# A nanobody against an HxlR family regulator

The starting design was a nanobody modelled with its three complementarity-determining regions (CDRs) and one framework face against an HxlR family transcriptional regulator from Actinomycetospora cinnamomea. All structures and binding effects here came from computation, not measurement.

Target sequence: MHYVVGDAQCGGFQRVLEFIGRRWAGAVLLAGAEGARRFTQYRNLVPGISDRMLAQRLKELEAYGLLRREVVPSTPVLIRYTPSPNGQELIRALQPLIAWSARRLEQEPQGDDCRCAAAPSAPRDS

Starting nanobody: EVQLVESGGGVVQPGGSLRLSCVASRILSSFISMAWYRQTPGNQRDWLATISSRGNTLYADSVKGRFTVSRDNAKNTVYLQMNSLRPEDTALYYCRDGFYGYWGQGTLVTVSS

A model of the two together, with the target as the first chain:
């Protein structure tokens, strides 16, 4: 297959998995698909992310081609991050995986035994 | 466990109103943004509105001024108030958690005379 998601130079599947598995990468991308554009809007939609980490994830998502950074000429200058067509395609491509993960949660016993990767170091309580 | 359950769909005349609810597991609604989407047959799900954990809202242009998203964290519930409904608003409506990306089952809204 000659088409790879998000990066023809990097050789495809393994690199996409490593990238999207970074802490908050998926949540930041999803925030863009769900209306965030300015930095503060992303911060409002991604709980617990620091400003430094958010800036880093936005830069990485732009460099990978999943968000487009736009400079609106205004006073002061306005920076927006919008999902690219490739970013929207990746979100859609992830839906079967998200559905699979939800089915696994339904199969687990009730209680605190879930070892989810989405909240490193944080307690897994409500 | 992570569960999202939509309700409140139904049949309504053009110009009418409906209020949809999305009940989330206790873990999700306190810390996570929530979003509403809708889907018509043969099409992808379209994003409509988002509400952050602190209550900040964002809207798609197609629904601004007609739809309002809100939340009641004590009830782990997010609402979509839909006013001035039109036949083109007929769709399955879904909520989605904004961090993990899980979907609810959907609730059907039909706008017809």

Numbering runs sequentially along each chain, with no antibody scheme, and residues belong to the nanobody unless marked as the target's.

Framework residues A35, Y37 and W47 gathered around target E34, joined by T50 of CDR2. S33 of CDR1 and several CDR2 residues lay along target Q41, N44 and L45. In CDR3, F99 rested on target W24 and A27, while R96 and Y102 met the helix bearing target Q95, I98 and A102. Each new design made two swaps in the running best, initially this nanobody.

## The loops around target N44, P47 and Q95

The first design combined S52→D in CDR2 with G98→T in CDR3. S52 had rested against target N44, and G98 had grazed target A27, L30 and E34. Predicted binding was much weaker, and no reliable pose emerged. Either a charge at a close contact or a branched side chain in place of flexible glycine could have been responsible.

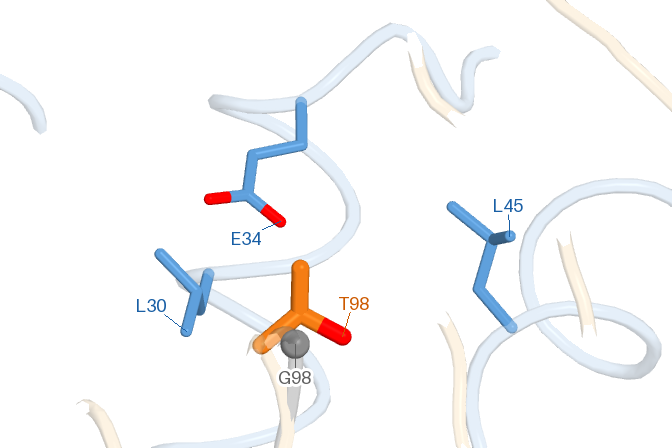
G98→T, with the old residue in gray, the new in orange, and target L30, E34 and L45 in blue. Throughout, dashed lines are the polar contacts of just the one model drawn; the text counts only contacts that most of the models share.

Next came F31→Y in CDR1 and Y100→R in CDR3. F31 had only brushed target P47, as Y100 had target I98 and A118. The pair was predicted to diminish binding. Y31 made no lasting contact, and R100 skimmed target I98 and A102. The nanobody shifted, losing packing at S33, S52 and F99 and bringing E1 near the like-charged target E106, which probably contributed to the decline.

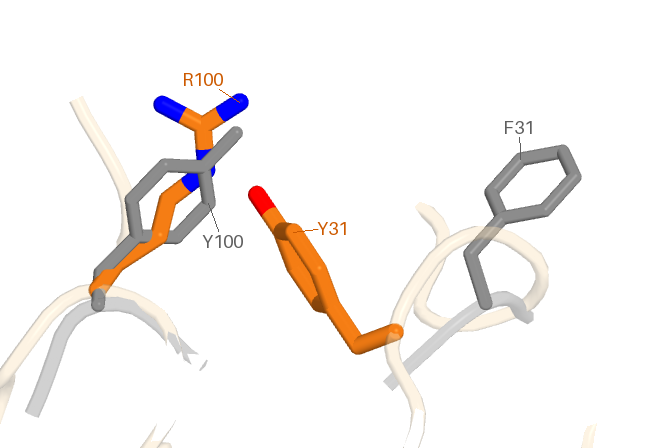
The Y100→R and F31→Y swaps, with no target residue near enough to draw.

Another design paired S52→D with L58→Y, changing CDR2 where serine had met target N44 and leucine had lain against target G35 and Q41. Predicted affinity decreased sharply. The nanobody could not be placed with confidence. Aspartate was a suspect, being common to both designs without a pose, though tyrosine's bulk may also have mattered.

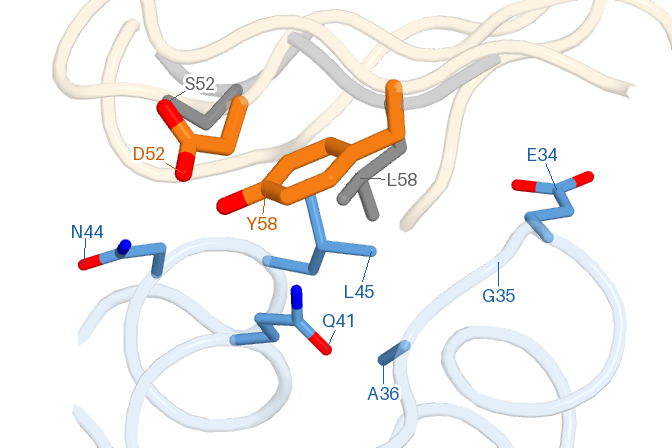
L58→Y and S52→D beside target G35, Q41, N44 and L45.

F31→W enlarged the CDR1 ring that had brushed target P47, while A35→P replaced a framework contact with target E34. This design was far inferior by the score. W31 reached target P120, P35 still touched target E34, and R26 gained a salt bridge to target E106, but S33, Y37 and S52 lost packing as the pose moved. Proline, lacking a backbone hydrogen-bond donor, may have distorted its strand.

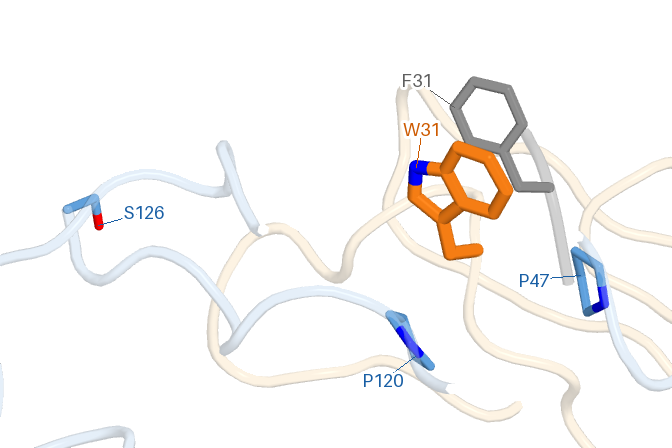
F31→W with target P47, P120 and S126.

S52→R altered the neighbor of target N44, and R96→T removed the CDR3 side chain that had hydrogen-bonded to target Q95. Together they were predicted to be very harmful, leaving no dependable pose. Arginine may have been too large for serine's place, and threonine too short to keep the bond.

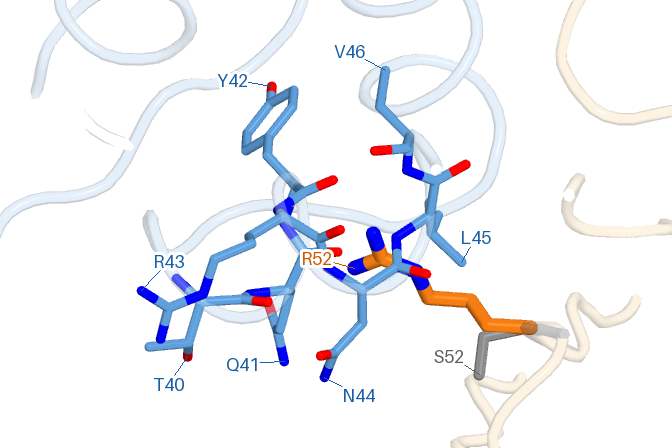
S52→R beside the target stretch from T40 to V46.

## CDR3 at target I98 and CDR2 at target G35

Y100→F and G101→R changed adjacent CDR3 residues. Both had lightly touched target I98, with Y100 also near target A118 and G101 near target L30. Predicted binding was far weaker. With no credible complex to inspect, crowding by a long, charged side chain in glycine's place remained only a possibility.

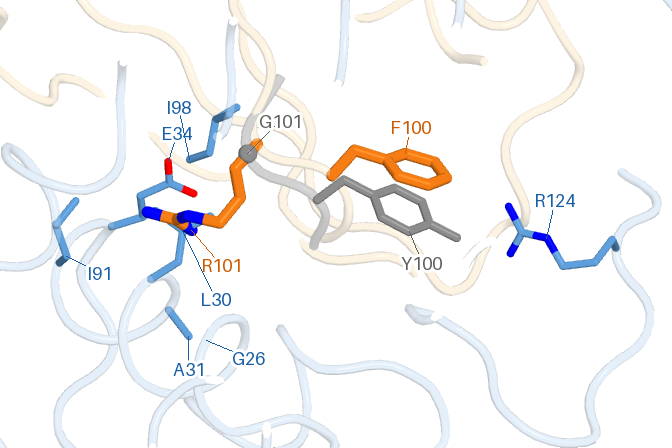
Y100→F and G101→R among target L30, E34, I91 and I98.

L58→V shortened the side chain lying on target G35 and Q41, and Y100→W enlarged the ring bordering target I98 and A118. The swaps were predicted to diminish binding greatly, and the pose became uncertain. Valine may have lacked leucine's reach, but its effect could not be separated from tryptophan's.

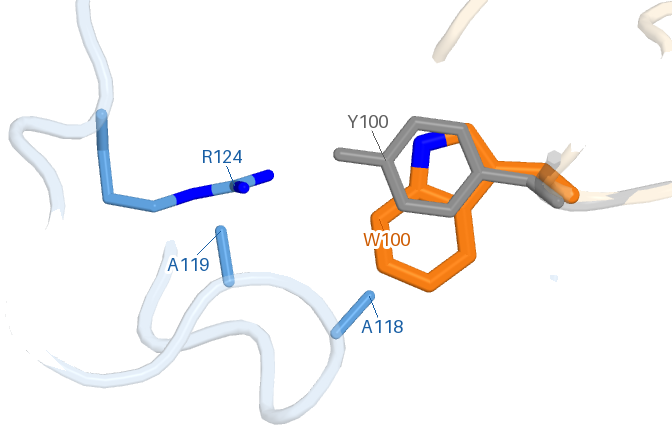
Y100→W with target A118, A119 and R124.

The same contacts were varied with L58→Y and Y100→L, exchanging the aliphatic and aromatic side chains. Predicted affinity again decreased steeply, with no trustworthy pose. Both smaller and larger replacements had now accompanied heavy losses at position 58, suggesting that leucine fitted the surface over target G35 well.

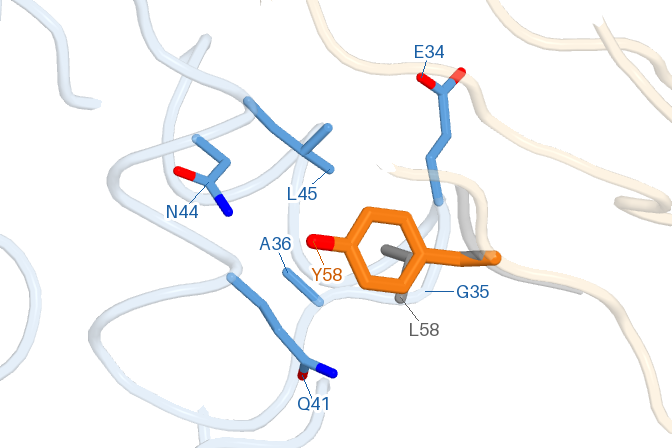
L58→Y near target G35, A36, Q41 and L45.

## CDR1 and the flanks of CDR3

I27→L and S33→V both lay in CDR1. I27 had no regular partner, whereas S33 had touched target L45 and hydrogen-bonded to its backbone. The design was inferior by the score. L27 stayed free and V33 met target E34. The shifted pose gained contacts, including a salt bridge from R26 to target E106, but A35 and Y37 no longer pressed against target E34. Valine perhaps buried too little surface to repay the lost hydrogen bond.

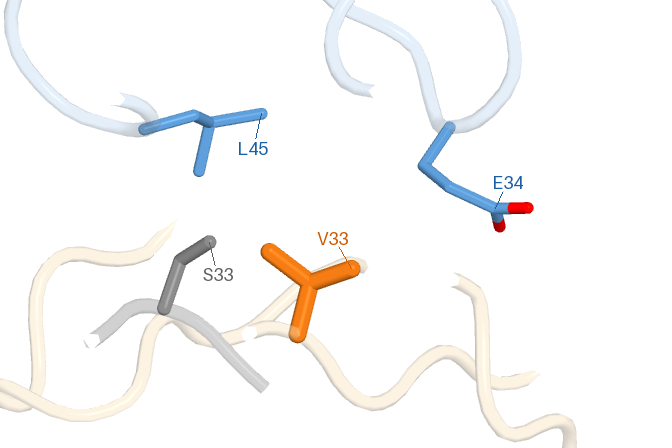
S33→V with target E34 and L45.

R26→H, at a CDR1 position without a stable contact, accompanied Y100→R at the fringe of target I98 and A118. Predicted binding was weaker. H26 remained unengaged and R100 just reached target A102. Y102 gained a hydrogen bond to target E106 as the nanobody moved, apparently too little to offset lost packing at S33, A35 and Y37.

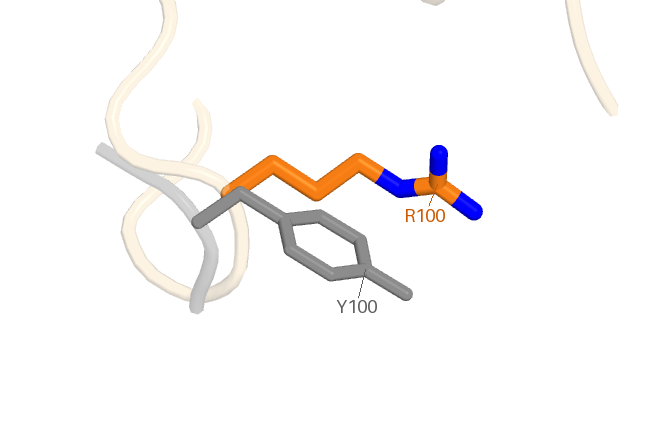
Y100→R, with no target residue within drawing distance.

I27→E put a charge at an unengaged position, and Y102→F removed the hydroxyl from a ring that had lain on target I98, A102 and L105. The combination was predicted to be strongly harmful. E27 found no partner, and F102 settled on target A99 and A102. S33, S52 and F99 lost packing, suggesting that the shift cost contacts across all three loops.

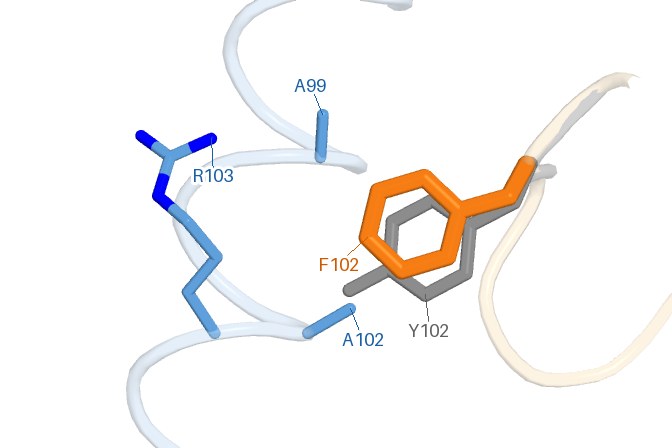
Y102→F beside target A99, A102 and R103.

Y102→F was then combined with Y100→I, replacing both tyrosines near target I98, one in firm contact and the other peripheral. The result was far inferior by the score. No convincing pose was found, so contacts could not explain the loss.

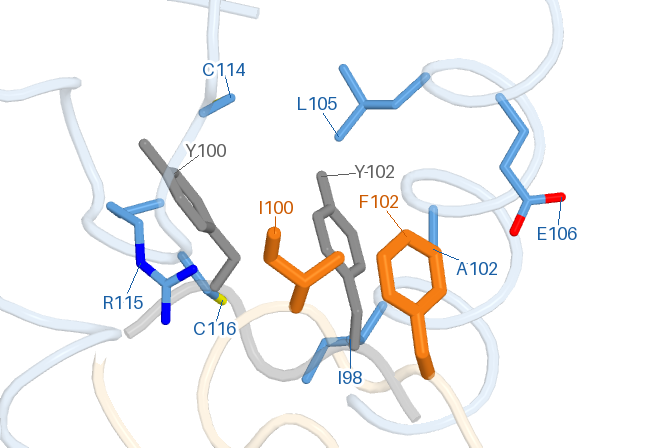
Y100→I and Y102→F with target I98, A102, L105 and E106.

I27→A trimmed a side chain with no steady partner, while R96→S shortened the hydrogen-bond donor to target Q95. Predicted affinity decreased greatly, and the nanobody had no well-defined placement. As with threonine earlier, a short polar residue at 96 seemed a poor substitute for arginine's reach and charge.

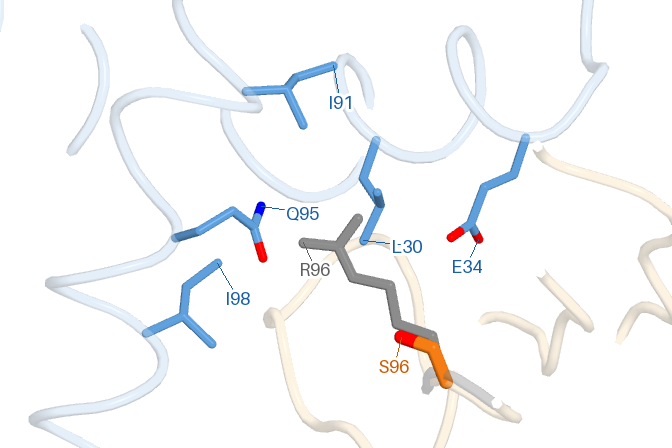
R96→S among target L30, E34, Q95 and I98.

R26→L and S33→L introduced two leucines into CDR1. R26 had made no lasting contact, and S33 had bonded to the backbone of target L45. The pair was predicted to boost binding, and both swaps were carried forward in a new running best. The nanobody adopted a different pose, with L33 against target L30 and E34 and L26 still unengaged. Leucine may have reached nonpolar surface that valine could not, although no design isolated its effect.

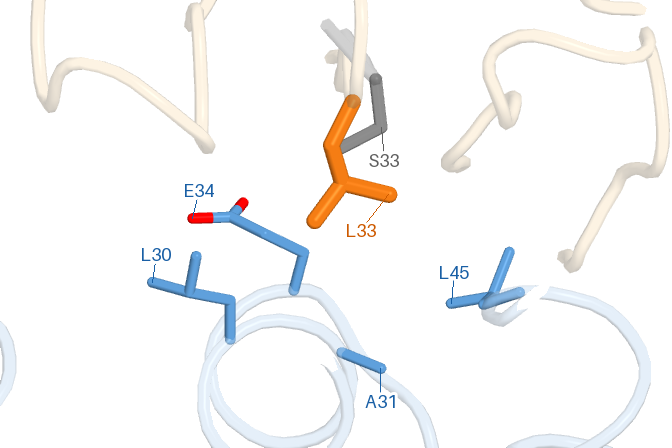
S33→L with target L30, A31, E34 and L45.

## The CDR2 tip and the CDR3 backbone

N56→L in CDR2 and G98→Q in CDR3 were made in this running best. N56 had leaned on target N44 and hydrogen-bonded to its backbone, while the backbone of G98 had bonded to target Q95. Predicted binding was much weaker, with no reliable pose. Leucine's side chain could not supply asparagine's bond, and glutamine may have disturbed a loop shape that depended on glycine.

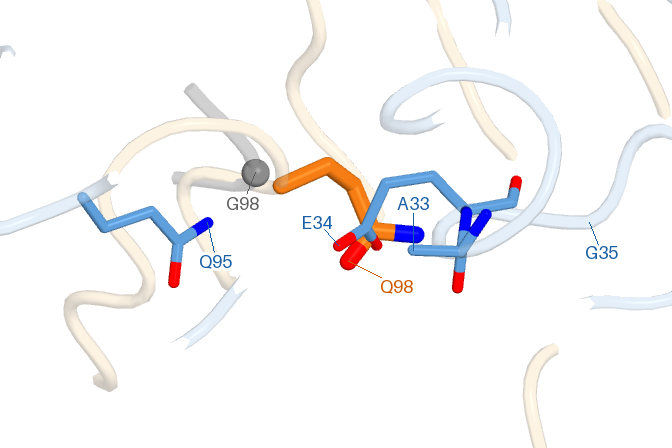
G98→Q near target A33, E34, G35 and Q95.

G98→K changed the same partner of target Q95, alongside Y102→L at a residue that now only grazed target A99. These swaps were predicted to diminish binding severely. The pose was unresolved, as in every design that replaced G98, suggesting little tolerance for a side chain there.

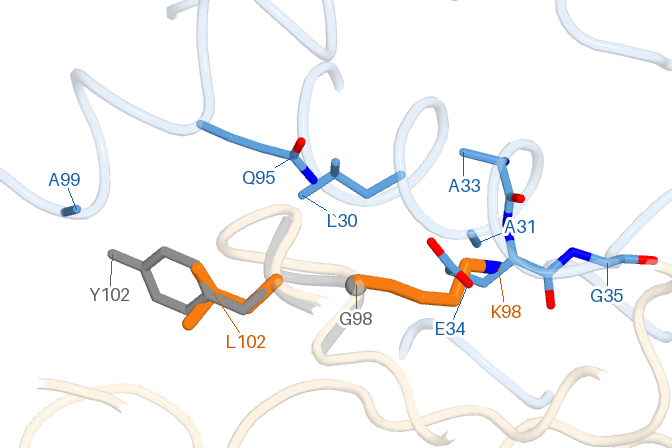
G98→K and Y102→L with target L30, E34, Q95 and A99.

I32→V shortened a CDR1 residue without a steady contact, and R54→I replaced a CDR2 arginine that had rested on target P47. Predicted affinity increased, and both swaps were kept. V32 stayed out of contact, I54 lay on target P47, and R96 gained packing against target E34. A compact hydrocarbon probably suited the proline ring better than a flexible, charged chain, though V32 may have helped indirectly.

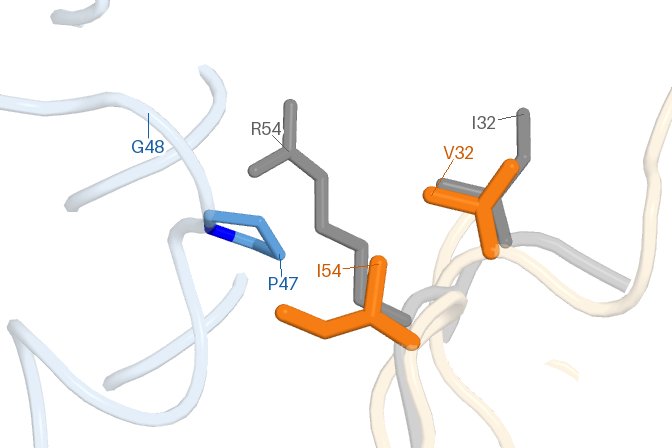
R54→I and I32→V with target P47 and G48.

## The interface as a whole

The best design overall carried R26→L, I32→V, S33→L and R54→I. It was far superior to the start by the score, and its interface was predicted with confidence.

Final nanobody: EVQLVESGGGVVQPGGSLRLSCVASLILSSFVLMAWYRQTPGNQRDWLATISSIGNTLYADSVKGRFTVSRDNAKNTVYLQMNSLRPEDTALYYCRDGFYGYWGQGTLVTVSS

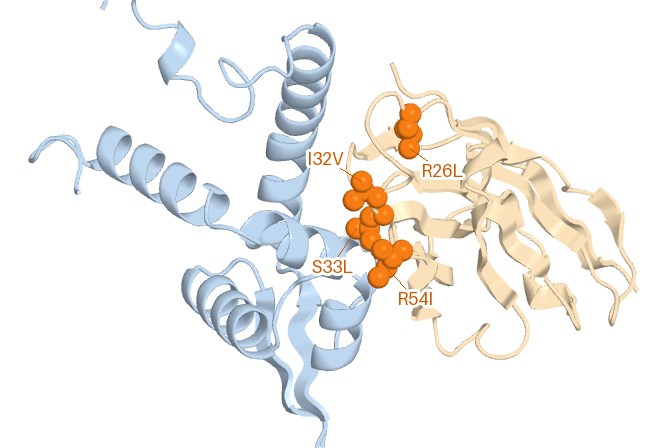
The final complex, with the target in pale blue, the nanobody in pale orange and the changed side chains as orange spheres.

The predictions favored a binder that surrounded target E34 with polar partners: a hydrogen bond from Y37, a salt bridge from R96, and bonds to its backbone from W47 and T50. Further hydrogen bonds ran from N56 to the backbone of target N44 and from the backbone of G98 to target Q95.

Around these, the favored side chains were largely nonpolar. Leucine at 33 spanned target L30, E34 and L45, isoleucine at 54 covered target P47, and leucine at 58 lay across target G35, A36, Q41 and L45. A small serine at 52 fitted against target L45. The aromatic F99 and Y100 shared target I98, with the former also reaching target L30 and the latter target A99 and A102.

The predictions disfavored designs with a charge at 52, a short residue at 96, a side chain at 98, proline at 35, or any tested replacement of L58, Y100 or Y102, though paired swaps left individual blame uncertain. New bonds to target E106 at the rim did not make up for lost central packing. The preference was for aliphatic side chains at 33 and 54, with the polar network around target E34 preserved.